How does a binder grip a surface where greasy and aromatic side chains lie among charged ones? This site on a bacterial nucleotidyltransferase domain protein poses that problem: covering nonpolar groups is generally favorable, but taking water from nearby lysines and aspartates is costly unless they find new partners.

Target sequence: MAEQISERLIEELKEVVTEFLRDYDVKVILFGSRARKDHHTGSDIDIGLIPYSVLDQSIITLLREKVEQLNIPYKVEIIDFSKTSKSFQKEALKEAVIWKD

Starting nanobody sequence: QVQLVESGGGLVQAGGSLRLSCAASGRSLIYYDMGWFRQAPGKERDIVAAIYGIDDDLYYADSVKGRFTISRDNAKNTVYLQMNSLKPEDTAVYYCNAVDIVTGYVPGSGSWGQGTQVTVSS

Predicted complex (target, then binder):
């Protein structure tokens, strides 16, 4: 029951994020424990943004506000990969599930 | 999606050097595996050198090890092939190739340039 509800909320989140970013040259991934399927019910939802061209920080701020309006009962992390280390990116990409190409 | 333009080819005497450039437009090359391939007349297109992954792991074909150096300049969005101690058997059209590392390799999915001719005379 809780696992099926969690999966439905994640699919809704995926649709909101990918539609918001549809006109930007940015790939969107799910990573972390939920991508590996080794999470607990209360685990964070880790979303990676991988910009292939410049993505204005204000767009990311608006996206975070949009996601907060969904009232998802888990912590949603939206990570701008252009601001992360190479080692972080390498580890995240090993497990990533692509939400938007 | 990413557009690639090779340059720097030409005619050179054996023992000489050339530097090939592969300039990219449309997208940053940061998230791409990059490679140089070559095709001699009547032959298949063969890998020469590559830069893989975010860590820039390097590969060289045995026939070019110690003579060729692949490098990347992310600020210029360009990949280079420094070719030293050139031999007549290096004569070929050289192609740049880019494969998106986030989506992974899919046969036929990479981007190719139009090629640049390298001719090494004896």

Numbering runs sequentially along each chain, without an antibody scheme. Initially, the nanobody's CDR1 loop lies against target Asp25, Ile50 and Tyr52, CDR2 meets a helix bearing Lys86, Gln89 and Lys90, and CDR3 reaches Lys27, Ile50 and Tyr52.

Every structure and outcome here comes from computation, not from laboratory measurement. Each variant is compared with the reference, the best design so far, beginning with the starting nanobody.

## Variant 1

What happens when binder Tyr32 to Glu is combined with Ile54 to Pro?

Prediction: The calculation disfavors the pair. In the reference, Tyr32 rests against target Tyr52, and Ile54 against target Lys86 and Gln89. The variant cannot be placed reliably. Losing an aromatic ring or constraining CDR2 with proline could each matter, but the effects cannot be separated.

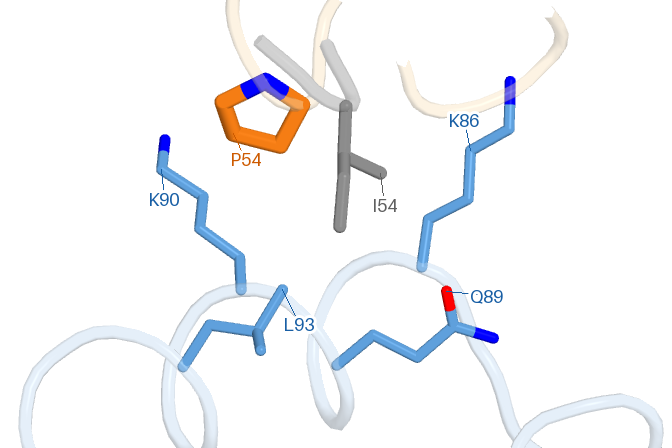
Ile54 to Pro, overlaid on the reference pose, with the old side chain gray, the new one orange, and target Lys86, Gln89, Lys90 and Leu93 blue. Dashes in these pictures mark polar contacts in a single prediction; the description keeps to bonds found in a majority of the models.

## Variant 2

What does neutralizing a binder charge, Asp55 to Gln, do?

Prediction: Predicted affinity is lower. Asp55 lies against target Lys90 and forms a salt bridge with it. Glutamine lacks that charge, but without a dependable pose for the variant, the cause stays open.

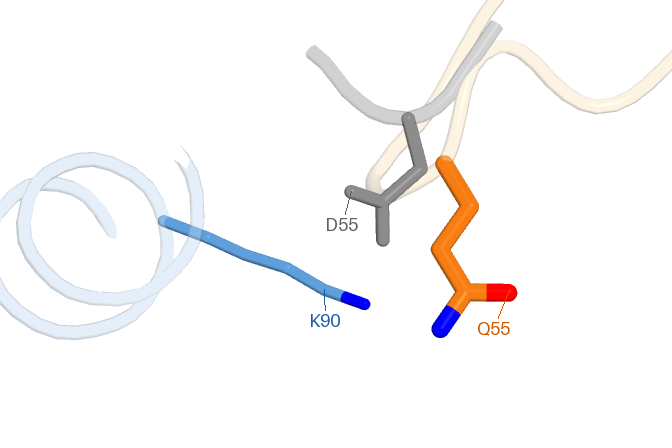
Asp55 to Gln, overlaid on the reference pose beside target Lys90.

## Variant 3

How does the site respond to a larger ring, binder Tyr31 to Trp?

Prediction: Predicted affinity is much higher, and this becomes the reference. Tyrosine touches target Ile50 and Tyr52. Tryptophan keeps both, reaches Phe81 and Gln89, and hydrogen-bonds to the backbone of Pro51. Its indole probably suits this patch by combining a broad nonpolar face with an NH donor. Elsewhere, binder Ile54 gains contact with target Leu93, and binder Asp56 pairs with target Lys86.

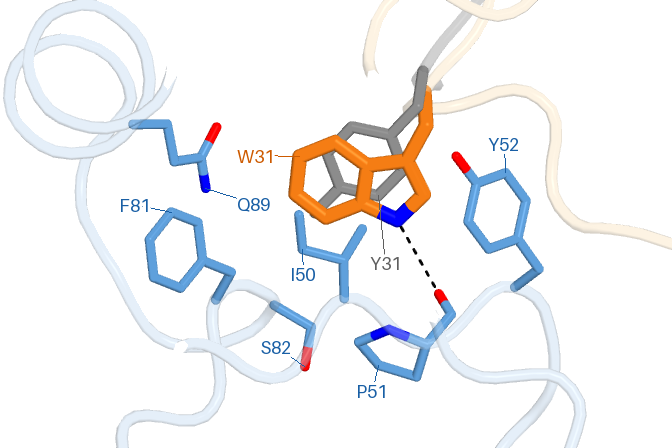
Tyr31 to Trp among target Ile50, Pro51, Tyr52, Phe81, Ser82 and Gln89.

## Variant 4

Does moving a side-chain branch, binder Ile54 to Leu, matter?

Prediction: The calculation finds little difference, so Ile54 stays. Both isomers touch target Gln89, Lys90 and Leu93. Leucine gives up target Lys86, which gains a hydrogen bond to the backbone of binder Gly53, perhaps an even trade.

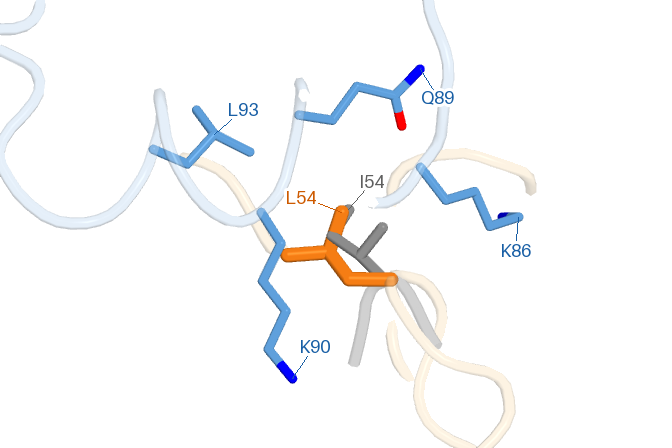
Ile54 to Leu beside target Lys86, Gln89, Lys90 and Leu93.

## Variant 5

What comes of adding one methyl group, binder Ser28 to Thr?

Prediction: The swap is favored by the calculation and carried forward. The backbone-to-backbone hydrogen bond with target Tyr52 persists, and threonine also packs against that residue. The extra packing plausibly explains the gain, although binder Ile54 loses touch with target Leu93.

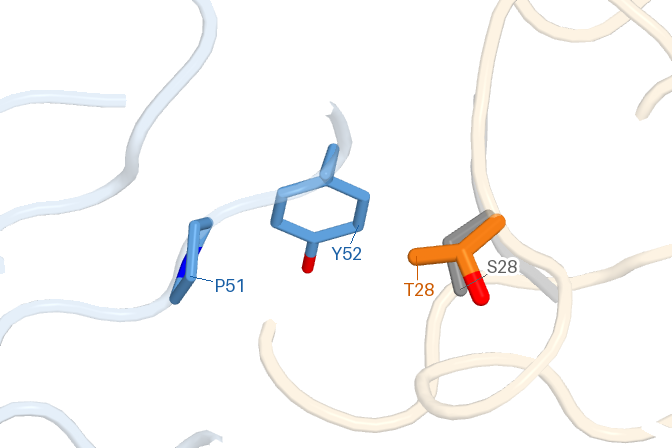
Ser28 to Thr beside target Pro51 and Tyr52.

## Variant 6

What if a long binder side chain becomes uncharged, Arg27 to Met?

Prediction: Predicted affinity is much lower. Arginine lies against target Asp25 and Tyr52 and forms a salt bridge with Asp25, despite the like charge of target Lys27 nearby. Methionine only grazes Tyr52. The lost charge pair probably outweighs both the relieved repulsion and a new contact between binder Val102 and target Ile98.

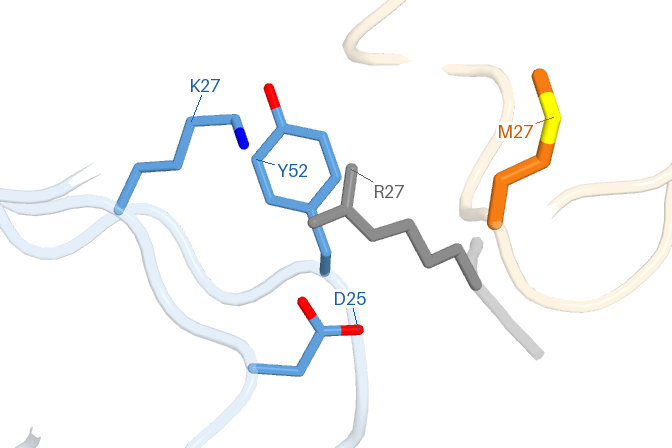
Binder Arg27 to Met near target Asp25, Lys27 and Tyr52.

## Variant 7

How does a compact hydrophobic side chain fare in binder Trp31 to Ile?

Prediction: It is strongly disfavored by the calculation. The reference's indole spans target Ile50, Tyr52, Phe81, Ser82 and Gln89 and hydrogen-bonds to the Pro51 backbone. No trustworthy pose emerges for isoleucine, which presumably suffers from its shorter reach and lack of a side-chain donor.

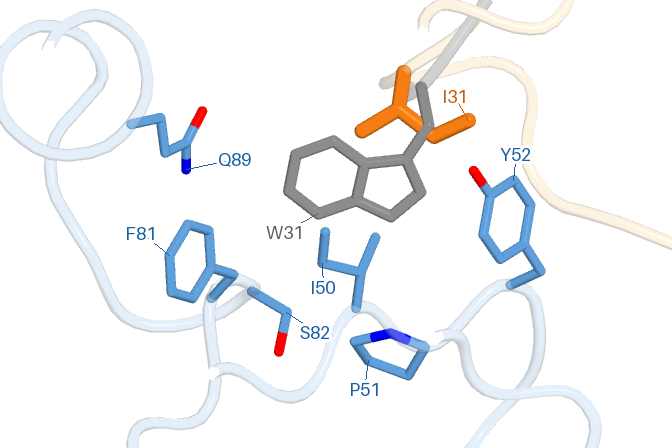
Trp31 to Ile, overlaid on the reference pose among target Ile50, Pro51, Tyr52, Phe81, Ser82 and Gln89.

## Variant 8

What about exchanging one cation for another, binder Arg27 to Lys?

Prediction: Predicted affinity is about the same, and arginine remains. Lysine loses the packing against target Asp25 and Tyr52 but preserves the salt bridge to Asp25. Set beside methionine, this suggests that positive charge is the main requirement here.

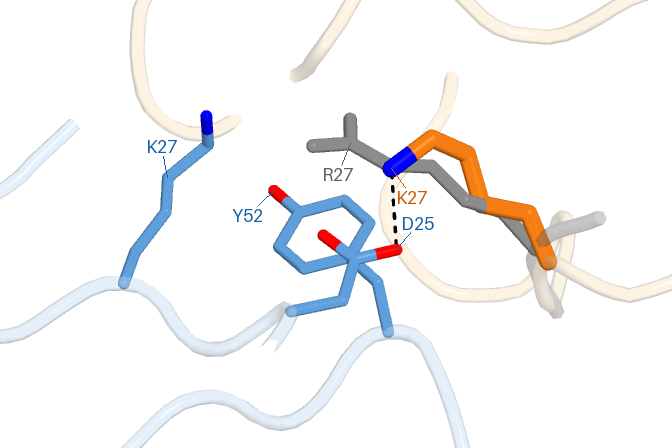
Binder Arg27 to Lys near target Asp25, Lys27 and Tyr52.

## Variant 9

What follows when binder Asp100 to Ile makes CDR3 more hydrophobic?

Prediction: The calculation disfavors it heavily. Aspartate forms a salt bridge with target Lys27, and both touches and hydrogen-bonds to target Tyr52. Isoleucine retains only the packing, so the polar bonds appear important. Binder Arg27 and Val102 also lose packing against target Asp25 and Lys27, respectively, while binder Ile54 regains target Leu93.

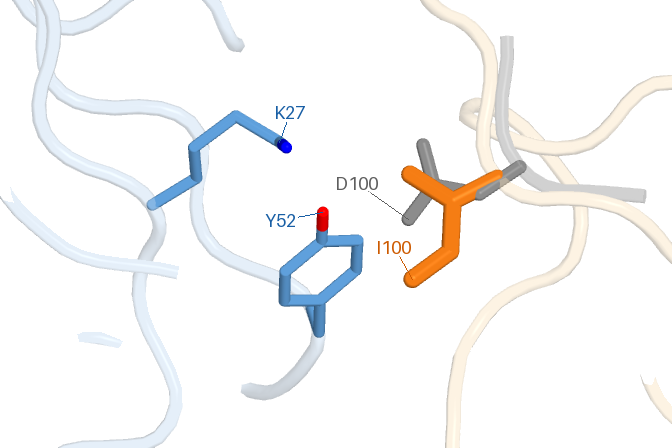
Asp100 to Ile beside target Lys27 and Tyr52.

## Variant 10

And what does reversing that charge, binder Asp100 to Lys, do?

Prediction: Predicted affinity is far lower. The variant has no reliable placement, but lysine cannot reproduce aspartate's salt bridge to target Lys27. It probably repels that residue and may forfeit the hydrogen bond to target Tyr52.

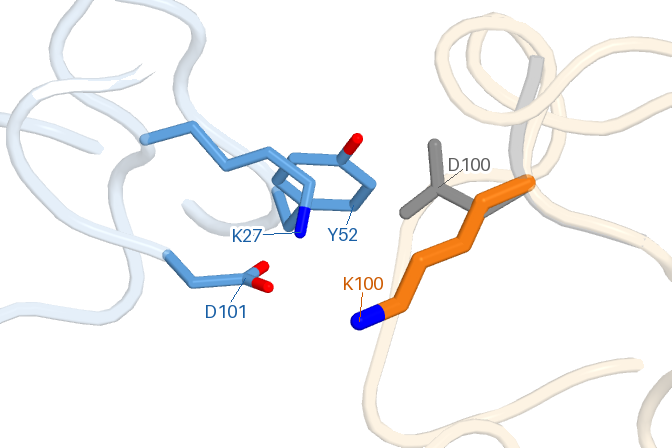
Asp100 to Lys, overlaid on the reference pose near target Lys27, Tyr52 and Asp101.

## Variant 11

How does a small polar residue fare in binder Ile54 to Ser?

Prediction: The calculation has no clear preference, so the reference stands. Isoleucine contacts target Lys86 and Lys90, whereas serine merely brushes Lys86. Binder Arg27 and Asp55 lose some packing too. New contacts may compensate: binder Trp31 meets target Pro51, binder Ile101 meets target Leu93, and the binder's Gly53 backbone hydrogen-bonds to Lys86.

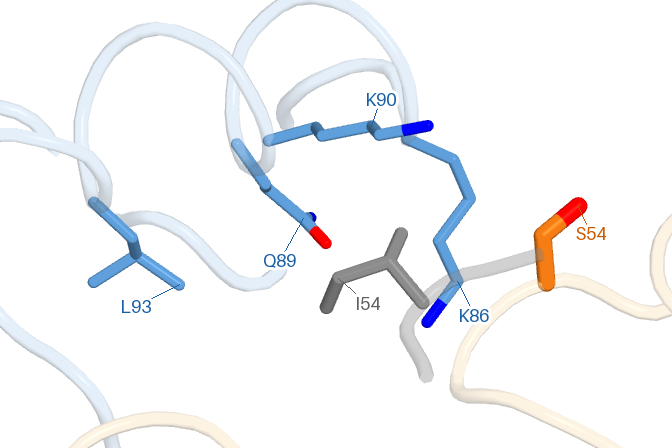
Ile54 to Ser beside target Lys86, Gln89, Lys90 and Leu93.

## Variant 12

What happens when binder Asp55 to Gly removes a side chain entirely?

Prediction: Predicted affinity is essentially unchanged, and Asp55 stays. Glycine loses the salt bridge and scarcely reaches target Lys90, while binder Trp31 gains target Pro51. The bridge thus looks dispensable, and charge loss alone is a poor explanation for glutamine's result in the starting design.

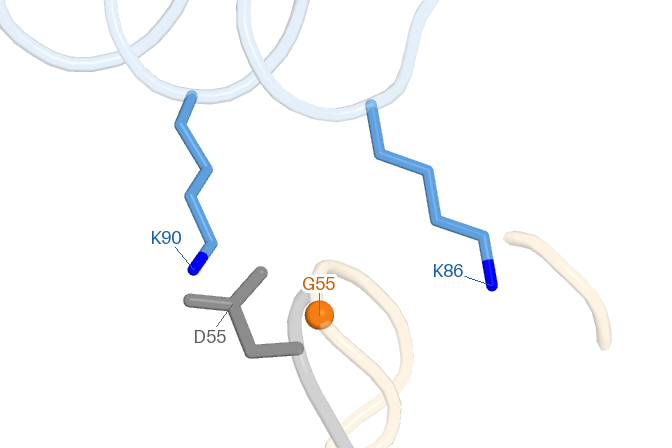
Asp55 to Gly near target Lys86 and Lys90.

## Variant 13

What does a smaller aromatic ring bring in binder Tyr32 to His?

Prediction: It is disfavored by the calculation. Both rings lie against target Tyr52, so the contacts do not explain the difference. Histidine may simply offer a smaller, more polar packing surface.

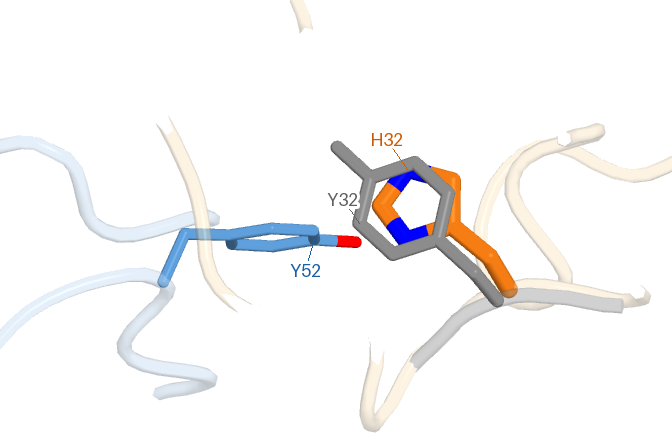
Tyr32 to His beside target Tyr52.

## Variant 14

Does lengthening an acid, binder Asp56 to Glu, make a difference?

Prediction: Predicted affinity holds about level, leaving the reference in place. Aspartate makes only glancing contact with target Lys86 in this reference. Glutamate forms a salt bridge with it, and binder Ile54 regains target Leu93. The cost of dehydrating and ordering two flexible charged side chains may cancel the attraction.

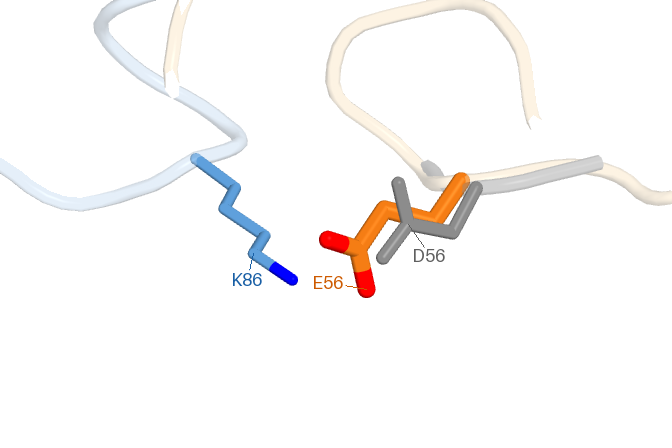
Asp56 to Glu beside target Lys86.

## Variant 15

What results from pairing binder Ile54 to Leu with Tyr105 to Arg?

Prediction: Predicted affinity is higher, and both swaps enter the reference. Position 54 shifts from target Lys86 and Lys90 to Gln89, Lys90 and Leu93, while neither residue at 105 holds a lasting target contact. Binder Trp31 gains target Pro51, and binder Arg27 and Asp55 lose some packing. Leucine alone is neutral in an earlier reference and Arg105 is never tested alone, so neither can claim the credit.

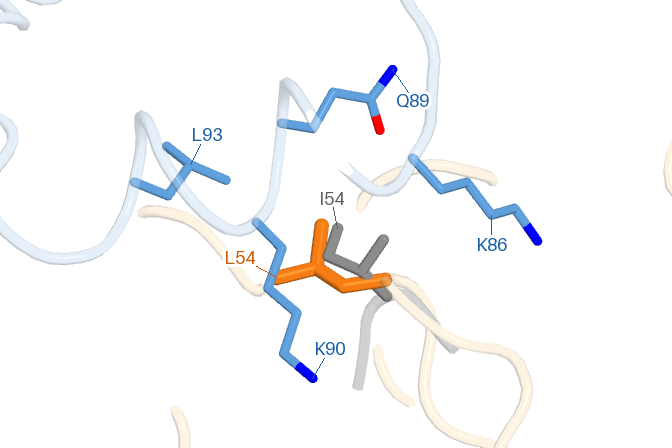
Ile54 to Leu beside target Lys86, Gln89, Lys90 and Leu93.

## Variant 16

What does an isomer swap in CDR1, binder Leu29 to Ile, do?

Prediction: The calculation treats the two about equally, and Leu29 stays. Neither side chain consistently touches the target, which probably explains the tolerance.

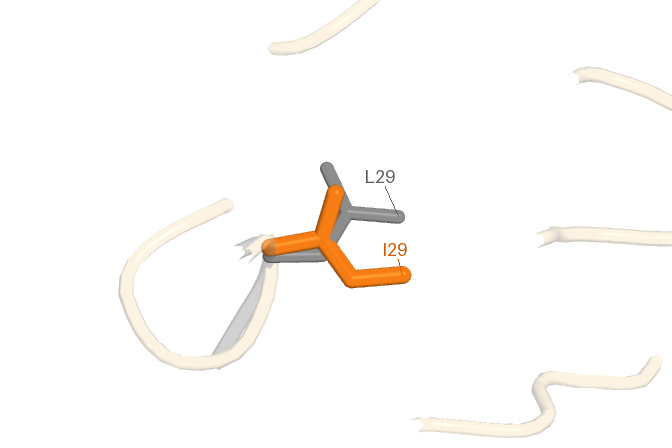
Leu29 to Ile, with no target residue close enough to draw.

## Variant 17

How about a more polar CDR2, through binder Leu58 to Thr?

Prediction: Predicted affinity hardly moves, so Leu58 remains. Neither residue engages the target persistently, suggesting that the interface has little to gain or lose from this swap.

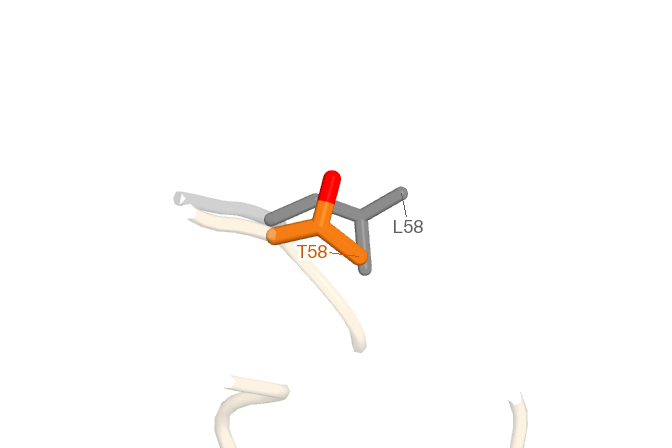
Leu58 to Thr, with no target residue near enough to show.

## Variant 18

With the other accepted swaps in place, what does reverting binder Trp31 to Tyr do?

Prediction: The reversion is strongly disfavored by the calculation. Tyrosine keeps target Ile50 and Tyr52 but loses Pro51, Phe81, Ser82, Gln89 and the backbone hydrogen bond. Added packing by binder Arg27 on target Asp25 and binder Val102 on target Leu93 apparently cannot replace the indole's contribution.

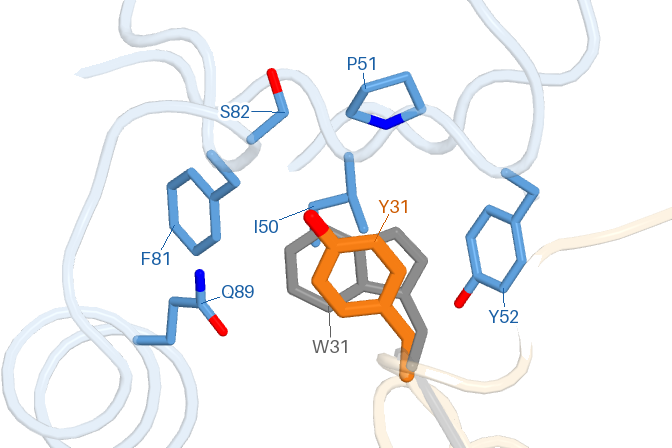
Trp31 to Tyr among target Ile50, Pro51, Tyr52, Phe81, Ser82 and Gln89.

## Variant 19

What if binder Asp56 to Ile replaces an acid with a hydrocarbon?

Prediction: Predicted affinity is about the same, and the reference is kept. Here aspartate forms a salt bridge with target Lys86, while isoleucine makes no sustained contact. As with glutamate, the result suggests that this bridge contributes little overall.

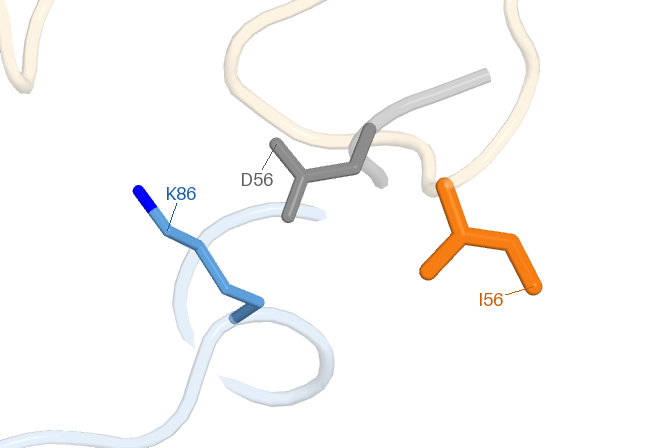
Asp56 to Ile near target Lys86.

## What the target wants

The best design overall is variant 15, carrying Ser28 to Thr, Tyr31 to Trp, Ile54 to Leu and Tyr105 to Arg. Its predicted affinity is much higher than the starting nanobody's, and its interface is modelled with confidence.

Final sequence: QVQLVESGGGLVQAGGSLRLSCAASGRTLIWYDMGWFRQAPGKERDIVAAIYGLDDDLYYADSVKGRFTISRDNAKNTVYLQMNSLKPEDTAVYYCNAVDIVTGRVPGSGSWGQGTQVTVSS

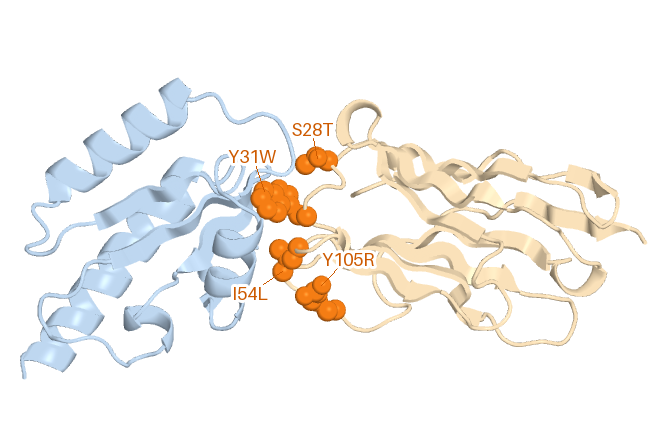
The final complex, with the target pale blue, the binder pale orange and side chains that differ from the start as orange spheres.

The predictions favor a binder that surrounds target Tyr52 and reaches toward Phe81. Binder position 31 calls for tryptophan, with its broad ring and hydrogen bond to the target's Pro51 backbone. Alongside it, threonine is preferred to serine at 28, and tyrosine to histidine at 32. Two charge pairs appear to support this core: arginine or lysine at binder 27 facing target Asp25, and aspartate at binder 100 facing target Lys27.

The binder's contacts with the target helix are more forgiving. Position 54 accepts isoleucine, leucine or serine, and the salt bridges at 55 and 56 can each be lost without a clear predicted cost, although glutamine at 55 is disfavored. Above all, the calculations argue against shrinking binder Trp31, removing the positive charge at binder 27, or making binder Asp100 hydrophobic or positive.